# Editing a minibinder against a *Spirulina subsalsa* response regulator

A tryptophan, with its broad indole ring and hydrogen-bonding NH, marks a mostly helical site on a response regulator from *Spirulina subsalsa*. Here a 63-residue minibinder against that site is edited, and each mutant is compared with the running best. The structures, and every verdict on whether binding rises, falls or holds, come from computation rather than measurement.

Target sequence: MSQVLIIDQSPSFRQKLASLLQSCNCSVVEAEDGLEAQVKFAEHLPDLVITDTIVPSLNGYQFCTWLRNHPHWNQVPVVFCSNRNTEFDRMWGLKKGANAYVVKSAMSQELPPILAILLRSGMQVKQVA

Starting binder: MTKREEVLEKLKEAREKVKGKSEEAQKIYLGNLEVVEEELDEMDDDDFEFVKKFLDKLLKELS

Co-folded model of the target and the binder:
């Protein structure tokens, strides 16, 4: 069973996302900010990260950079899931090493196939968006 | 001029040009500029070059 770390400030959104992930046969670890996410990543060693772009302390882009610069965890897939949908957000997320960018309003349709690709081929960091 | 200063000048120019656009266009362009501004302090030189190219594209669209 794959384990997913979700990083989002909103408890109600984290609950929705966790329910979706559980329906995809994933276990979930939650964090509400980037510093908590770093601690929980190290403790749980999740197979994939889903993060909002804007979270307190260490935003999603900075978390992605931290992971990509880490000697042991630099290949773990990262998916942004955010209400923000500007062209810059998408390009910047990819620049920082994310594998996909999903708008929260489309997550029920878009996340399951993305997860299937990224978790199945875990030895390859592949961008799908 | 530093790379940061070049980006700041382009941001200022873009914000001025956005003022002449429709309400819908202003929302779109300002959304993009806001993200750039939020990330400024975390940029290295390669990031500044990437962002400069993005802003030049926006300035051309706003012309």
């Amino acid at each position: 069973m794959s384990q997913v770390l979700i990083i989002d400030q909103s408890p109600s959104f984290r609950q929705k996302l966790a329910s979706l992930l559980q329906s995809c046969n994933c276990s979930v670890v939650e964090a509400e900010d980037g510093l908590e996410a770093q601690v929980k990543f190290a403790e749980h060693l999740p197979d994939l990260v889903i993060t909002d772009t804007i979270v307190p302390s260490l935003n999603g882009y900075q978390f992605c950079t931290w992971l990509r610069n880490h000697p042991h965890w630099n290949q773990v897939p990262v998916v942004f899931c955010s209400n923000r949908n500007t062209e810059f957000d998408r390009m910047w997320g990819l620049k920082k090493g994310a594998n996909a960018y999903v708008v929260k309003s489309a997550m029920s349709q878009e996340l399951p196939p993305i997860l299937a690709i990224l978790l199945r081929s875990g030895m390859q960091v592949k961008q799908v968006a | 001029m530093t790379k940061r200063e070049e980006v700041l000048e382009k941001l200022k120019e873009a914000r001025e040009k956005v003022k002449g656009k429709s309400e819908e266009a202003q929302k779109i362009y300002l959304g993009n500029l806001e993200v750039v501004e939020e990330e400024l302090d975390e940029m290295d030189d390669d990031d500044f070059e990437f962002v400069k190219k993005f802003l030049d594209k926006l300035l051309k669209e706003l012309s």

The binder presents helix 2, helix 3 and the loop between them. They face the target's Trp92, its nonpolar neighbors Phe88 and Met91, and polar residues including Arg84, Glu87, Lys95 and Lys96.

## Glu39Gln

Introduced into the starting design, Glu39Gln produces a predicted gain in binding. In binder helix 2, glutamate lies against target Tyr61 and Trp92 and hydrogen-bonds to Asn59 and Trp92. Glutamine gives up only the Asn59 bond. A neutral amide probably costs less to shield from water between aromatic rings than a carboxylate does. This mutant becomes the running best.

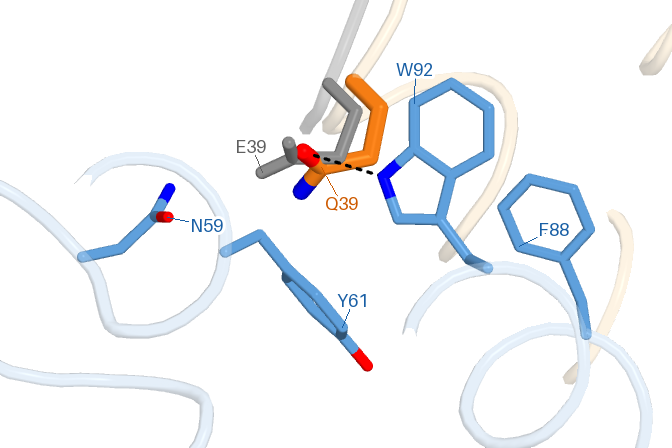
Glu39Gln near target Asn59, Tyr61, Phe88 and Trp92, with the old side chain gray, the new one orange and target residues blue. Only one of the repeated predictions is pictured each time, with dashes for its possible hydrogen bonds; the text goes by what most predictions agree on, which may be fewer bonds.

## Asn32Glu

The computed outcome of Asn32Glu is an improvement. In helix 2, both side chains touch target Thr86 and hydrogen-bond to the backbone of Glu87 and Phe88. Glutamate adds contact with target Glu87, and binder Val35 now reaches Thr86. A carboxylate is a strong acceptor for backbone NH groups, which may outweigh the like charge of Glu87 nearby. The edit is carried forward.

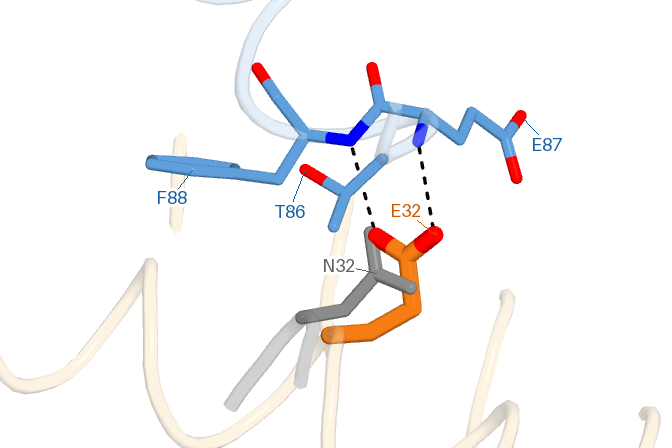
Asn32Glu beside target Thr86, Glu87 and Phe88.

## Phe50Val

The Phe50Val variant is expected to lose affinity. From helix 3, phenylalanine spans target Met91, Trp92 and Lys95. Valine retains Met91 and Lys95 but falls short of the indole, suggesting that the larger ring provides useful nonpolar cover. Phe50 stays.

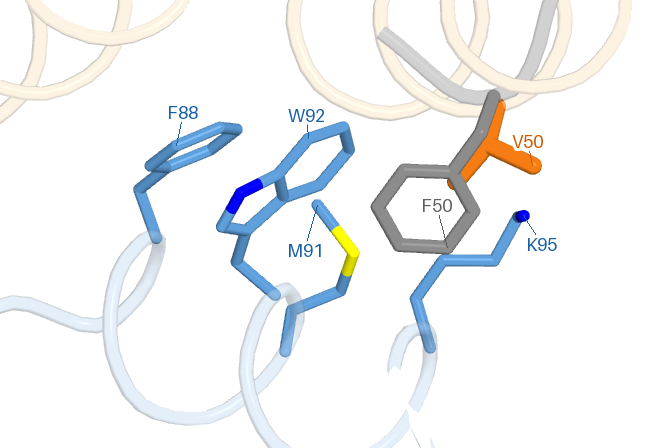
Phe50Val with target Phe88, Met91, Trp92 and Lys95.

## Val36Ala

The modelled interaction of the Val36Ala variant loses strength against the running best. Either residue at this helix 2 position touches target Phe88, but alanine presumably buries less of the ring. Val36 is retained.

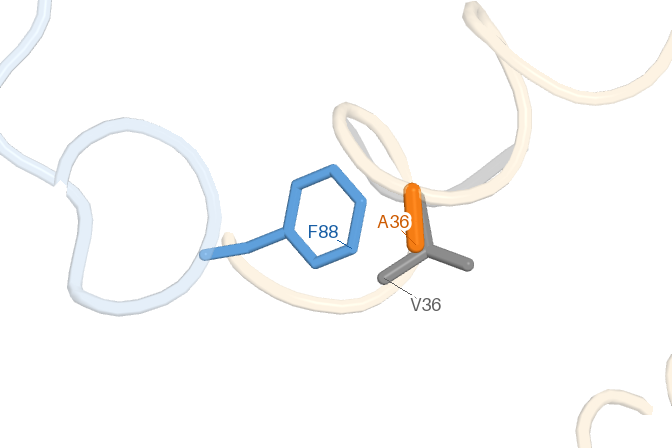
Val36Ala next to target Phe88.

## Asp47Ser

The predicted effect of Asp47Ser on binding is a large reduction. Aspartate in helix 3 rests against target Trp92 and forms salt bridges with Lys95 and Lys96. Serine preserves the tryptophan contact but has no charge to offer the lysines, the likely cause of the loss. Binder Gln39 also leaves target Tyr61. The edit is dropped.

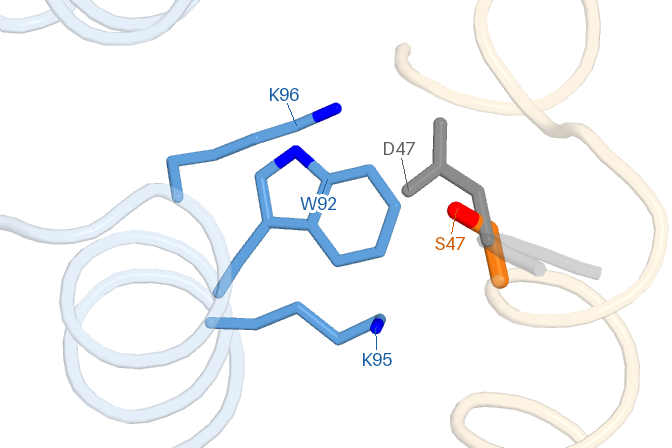
Asp47Ser facing target Trp92, Lys95 and Lys96.

## Glu38Lys/Phe54Tyr

In the model, the Glu38Lys/Phe54Tyr variant's binding falls far below the running best. In helix 2, lysine replaces a salt bridge to target Arg84 with a backbone hydrogen bond involving target Gln62. In helix 3, phenylalanine touches target Glu87, Phe88 and Met91, whereas tyrosine keeps only Phe88. The binder shifts, and its Glu32 trades the backbone bond to target Glu87 for a bond to Thr86. Either the reversed charge or the added hydroxyl could be responsible, and neither edit is kept.

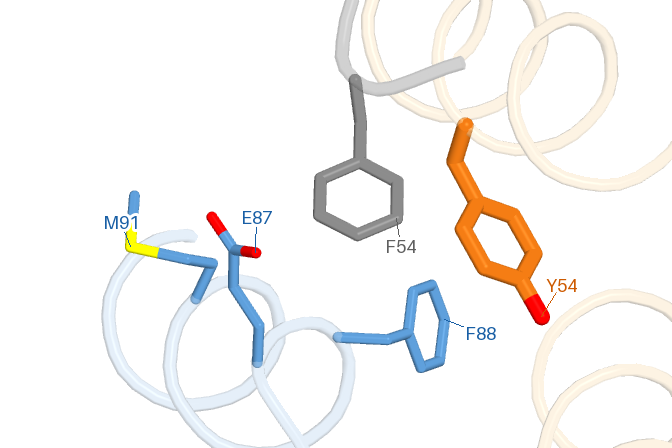
The Phe54Tyr edit with target Glu87, Phe88 and Met91.

## Glu38Tyr

Introduced into the running best, Glu38Tyr produces a large predicted loss in binding. Tyrosine lies against target Asn59 and abandons the Arg84 salt bridge. Binder Gly31 gains a backbone hydrogen bond with Arg84, but binder Val35 loses target Thr86 and Asp89. Both mutants lacking Glu38 fare badly, which points to the value of its negative charge. Glutamate remains.

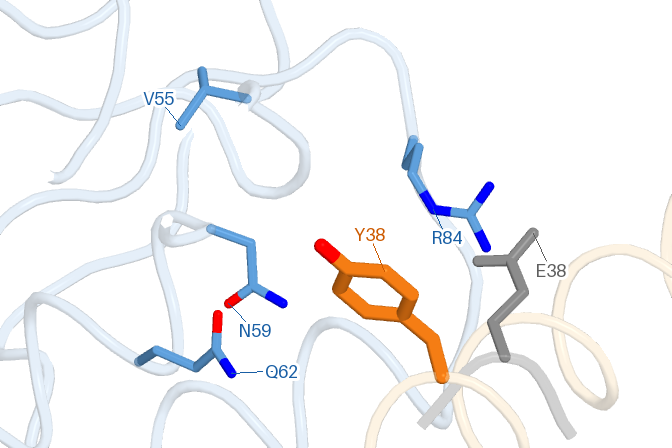
Glu38Tyr among target Val55, Asn59, Gln62 and Arg84.

## Val35Ile

The computed outcome of Val35Ile is a large loss. Both residues sit in helix 2 against target Arg84, Thr86, Phe88 and Asp89. With isoleucine, however, binder Gln39 loses its hydrogen bond to target Trp92, and binder Glu32 no longer rests on Glu87. The extra carbon may crowd a tight space and displace neighboring side chains. The edit is discarded.

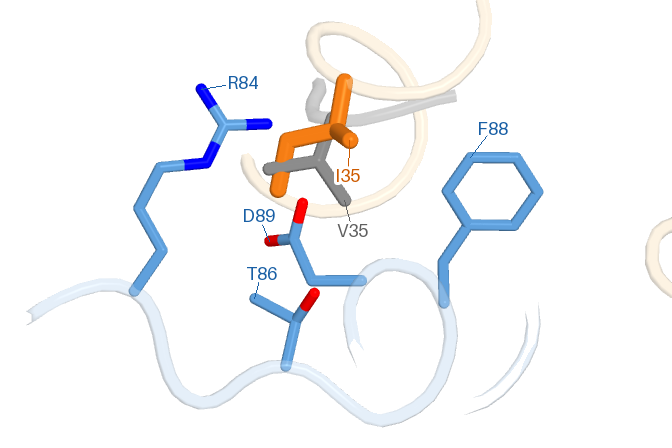
Val35Ile amid target Arg84, Thr86, Phe88 and Asp89.

## Gln39Trp

The Gln39Trp variant is predicted to lose affinity. Tryptophan extends the contacts from target Tyr61 and Trp92 to Ile54 and Asn59, and binder Phe50 gains target Phe88. Yet the hydrogen bond to Trp92 disappears, as does binder Val35's contact with Asp89. Wider coverage apparently cannot replace a well-placed amide, and Gln39 stays.

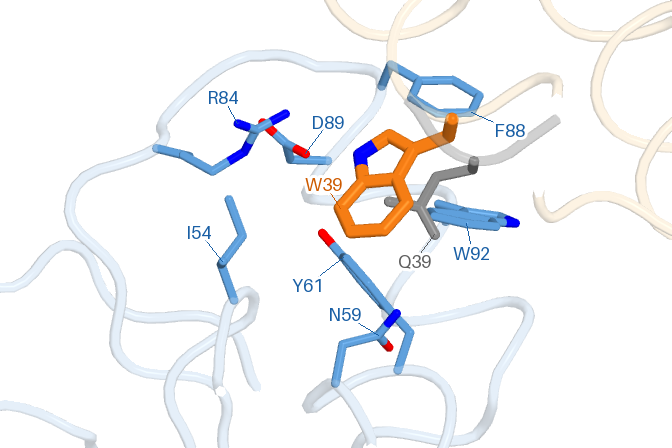
Gln39Trp with target Ile54, Asn59, Tyr61 and Trp92 among the surrounding residues.

## Val35Ala/Glu42Met

The modelled interaction of the Val35Ala/Glu42Met variant gains strength over the running best. Alanine keeps target Thr86 and Phe88 while withdrawing from Arg84 and Asp89. In the binder loop, methionine lies against target Gln62, to which glutamate had hydrogen-bonded. Relief of crowding would fit the isoleucine result, and removing a charge may also help, but neither edit is tested alone. Both enter the running best.

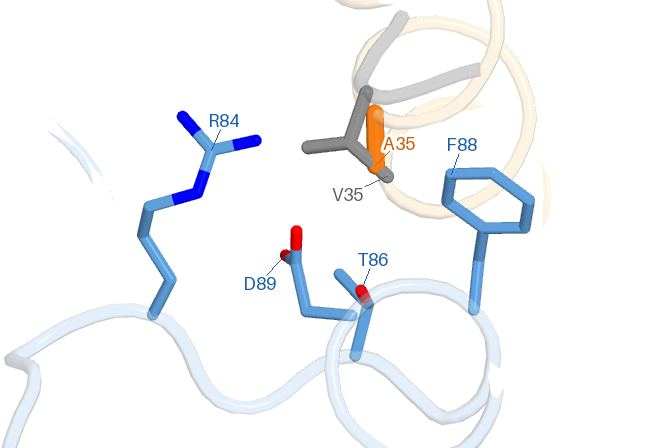
The Val35Ala edit with target Arg84, Thr86, Phe88 and Asp89.

## Asp47Lys

The predicted effect of Asp47Lys is a large reduction in binding. Lysine still touches target Trp92, but replaces the salt bridges with a positive charge that probably repels Lys95 and Lys96. Binder Gln39 and Met43 also lose hold of Trp92, although Phe50 gains target Phe88. Asp47 is retained.

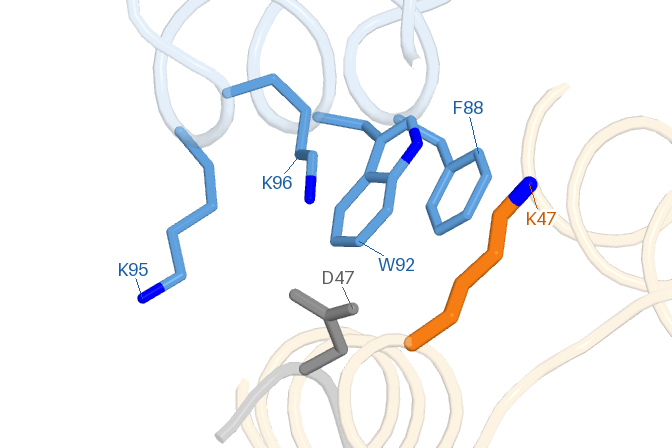
Asp47Lys near target Phe88, Trp92, Lys95 and Lys96.

## Val36Gln

The Val36Gln variant's computed binding underperforms the running best. Glutamine still meets target Phe88, but binder Gln39 loses its hydrogen bond to Trp92 and binder Phe54 parts from Met91. Taken with the alanine result, this suggests that the ring prefers a compact nonpolar partner of some bulk. Valine stays.

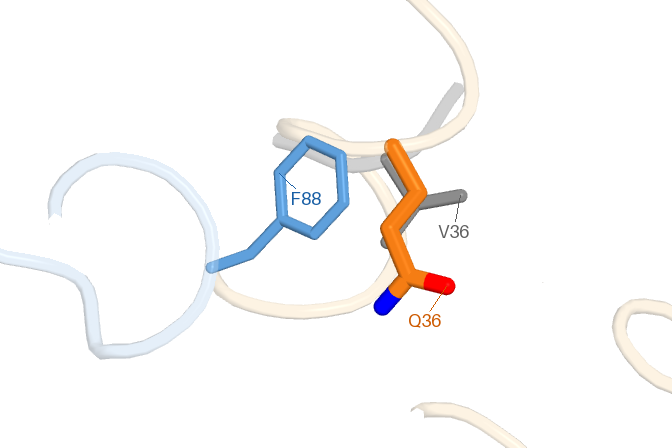
Val36Gln beside target Phe88.

## Glu32Pro

Placed in the running best, Glu32Pro produces a large predicted loss in binding. Proline touches only target Thr86 and cannot make the hydrogen bonds to the Glu87 and Phe88 backbone that asparagine and glutamate both supply. It may also distort helix 2. Binder Glu32 and Glu61 no longer crowd the charge of target Glu87, but that evidently fails to compensate. The edit is dropped.

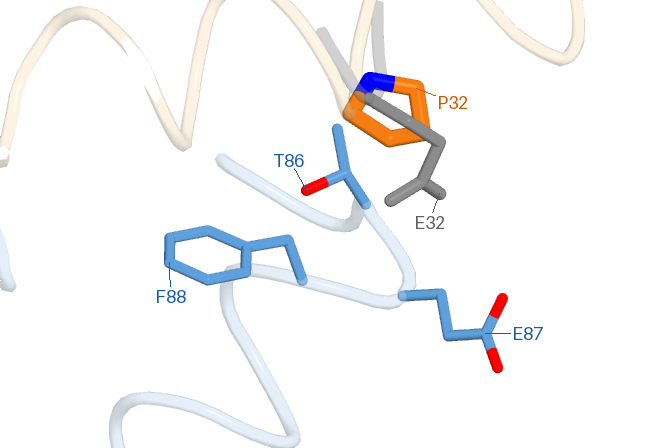
Glu32Pro with target Thr86, Glu87 and Phe88.

## Gln39Tyr/Met42Tyr

The modelled outcome of Gln39Tyr/Met42Tyr is a large loss. Binder Tyr39 touches target Ile54 and Tyr61 but gives up both the contact and the hydrogen bond with Trp92. Binder Tyr42 meets target Gln62, as methionine does. The lost bond echoes Gln39Trp, although the loop edit may share the cost. Neither is kept.

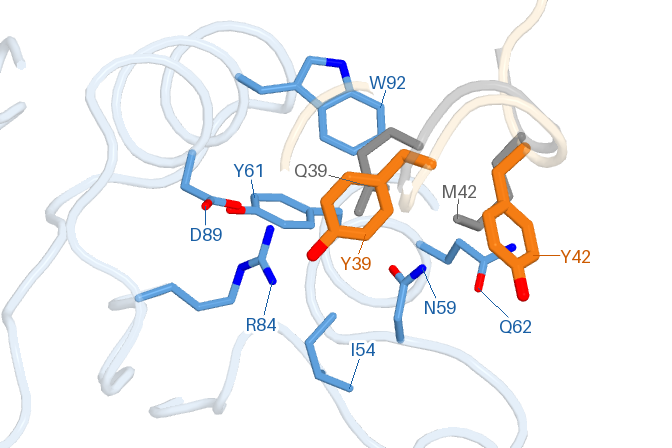
Gln39Tyr/Met42Tyr with nearby target residues including Ile54, Tyr61, Gln62 and Trp92.

## Asp47Leu

The Asp47Leu variant is expected to lose much affinity. Leucine touches target Trp92 but forms no salt bridges. Binder Asp46 picks up target Lys96 and binder Phe50 gains Phe88, while binder Gln39 moves from Trp92 to Phe88 and Met42 leaves Gln62. Neither a greasier side chain nor a neighboring acid seems able to stand in for Asp47, which stays.

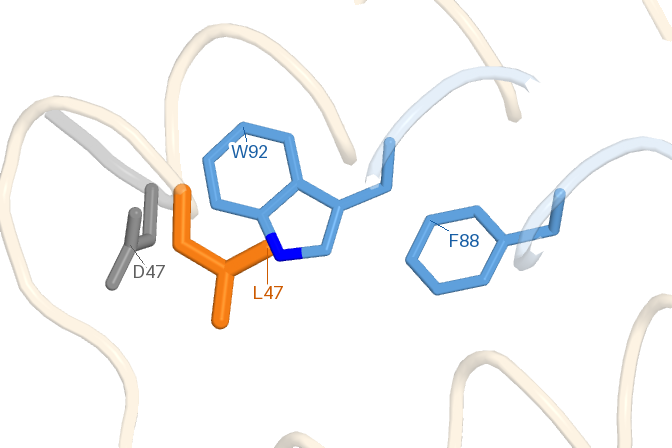
Asp47Leu near target Phe88 and Trp92, with the old binder overlaid on the new pose.

## Gly31Ile/Met42Leu

The predicted interaction of the Gly31Ile/Met42Leu variant keeps roughly the strength of the running best. In helix 2, isoleucine only grazes target Thr86, as glycine does. In the loop, leucine takes over methionine's contact with target Gln62. Both positions appear tolerant of these edits, though opposing effects could cancel. The running best is unchanged.

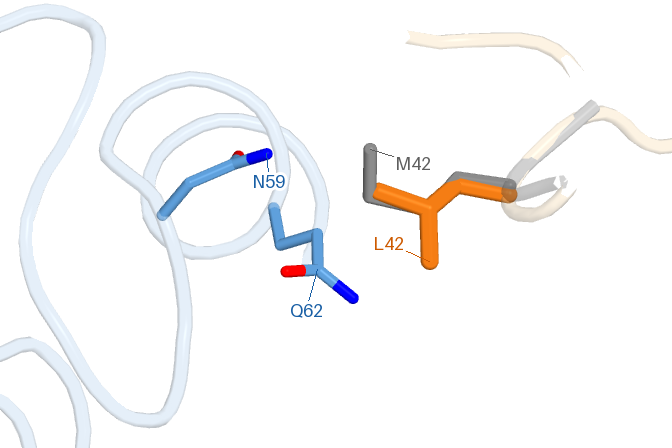
The Met42Leu edit with target Asn59 and Gln62.

## Val51Thr

The computed effect of Val51Thr on binding is about neutral. Valine in helix 3 lies against target Phe88 and Trp92, whereas the similarly shaped but more polar threonine merely brushes them. These contacts may contribute little. Val51 is retained.

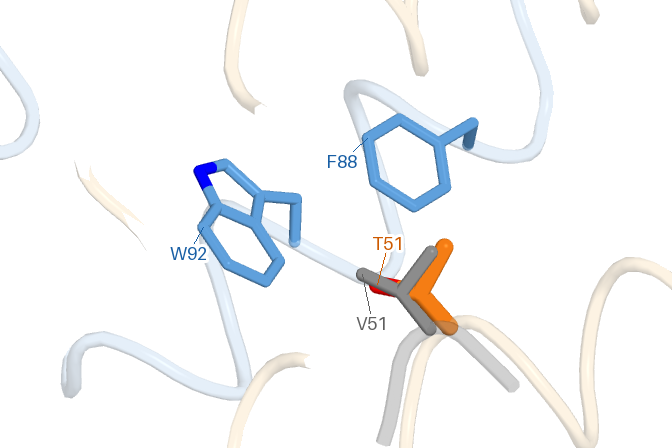
Val51Thr beside target Phe88 and Trp92.

## Asp47His

The Asp47His variant's predicted binding falls far short of the running best. Histidine maintains contact with target Trp92 but loses the salt bridges to Lys95 and Lys96. Serine, lysine and leucine show the same pattern, so the missing carboxylate is the simplest explanation. The edit is discarded.

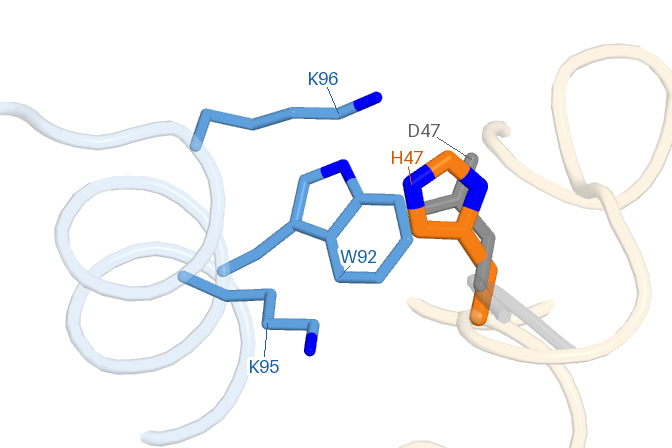
Asp47His facing target Trp92, Lys95 and Lys96.

## The resulting design

The best design overall is Asn32Glu/Val35Ala/Glu39Gln/Glu42Met. It is predicted to bind far better than the starting binder, and its interface is modelled with confidence.

Final binder: MTKREEVLEKLKEAREKVKGKSEEAQKIYLGELEAVEEQLDMMDDDDFEFVKKFLDKLLKELS

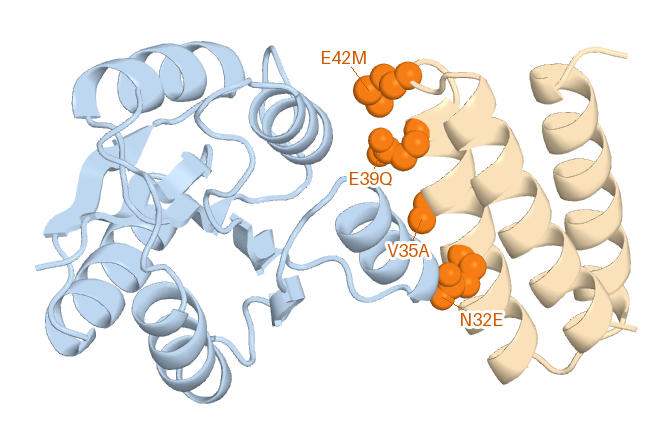
The final complex, with the target pale blue, the binder pale orange and side chains that differ from the start shown as orange spheres.

## What this target wants from a binder

The predictions favor a nonpolar cover for target Phe88, Met91 and Trp92, bordered by acidic side chains. The clearest preference is for binder Asp47, opposite target Lys95 and Lys96. Binder Glu38 pairs with target Arg84, and binder Glu32 bonds to the backbone of target Glu87 and Phe88 despite the like charge nearby.

Within the cover, the predictions favor a large ring at binder position 50, valine at 36 and a neutral amide at 39 that hydrogen-bonds to target Trp92. Binder Phe54 and a small residue at 35 belong to the best design, but the evidence for Phe54 and Ala35 comes from paired edits. Binder position 51 accepts threonine, and 31 and 42 together accept isoleucine and leucine.

The changes to avoid in the binder, by these predictions, are removing the acid at 38 or 47, placing proline at 32, enlarging 35, shrinking 36 or 50, making 36 polar, and putting an aromatic ring at 39. Added contact is not expected to help when it costs a salt bridge or a well-placed hydrogen bond.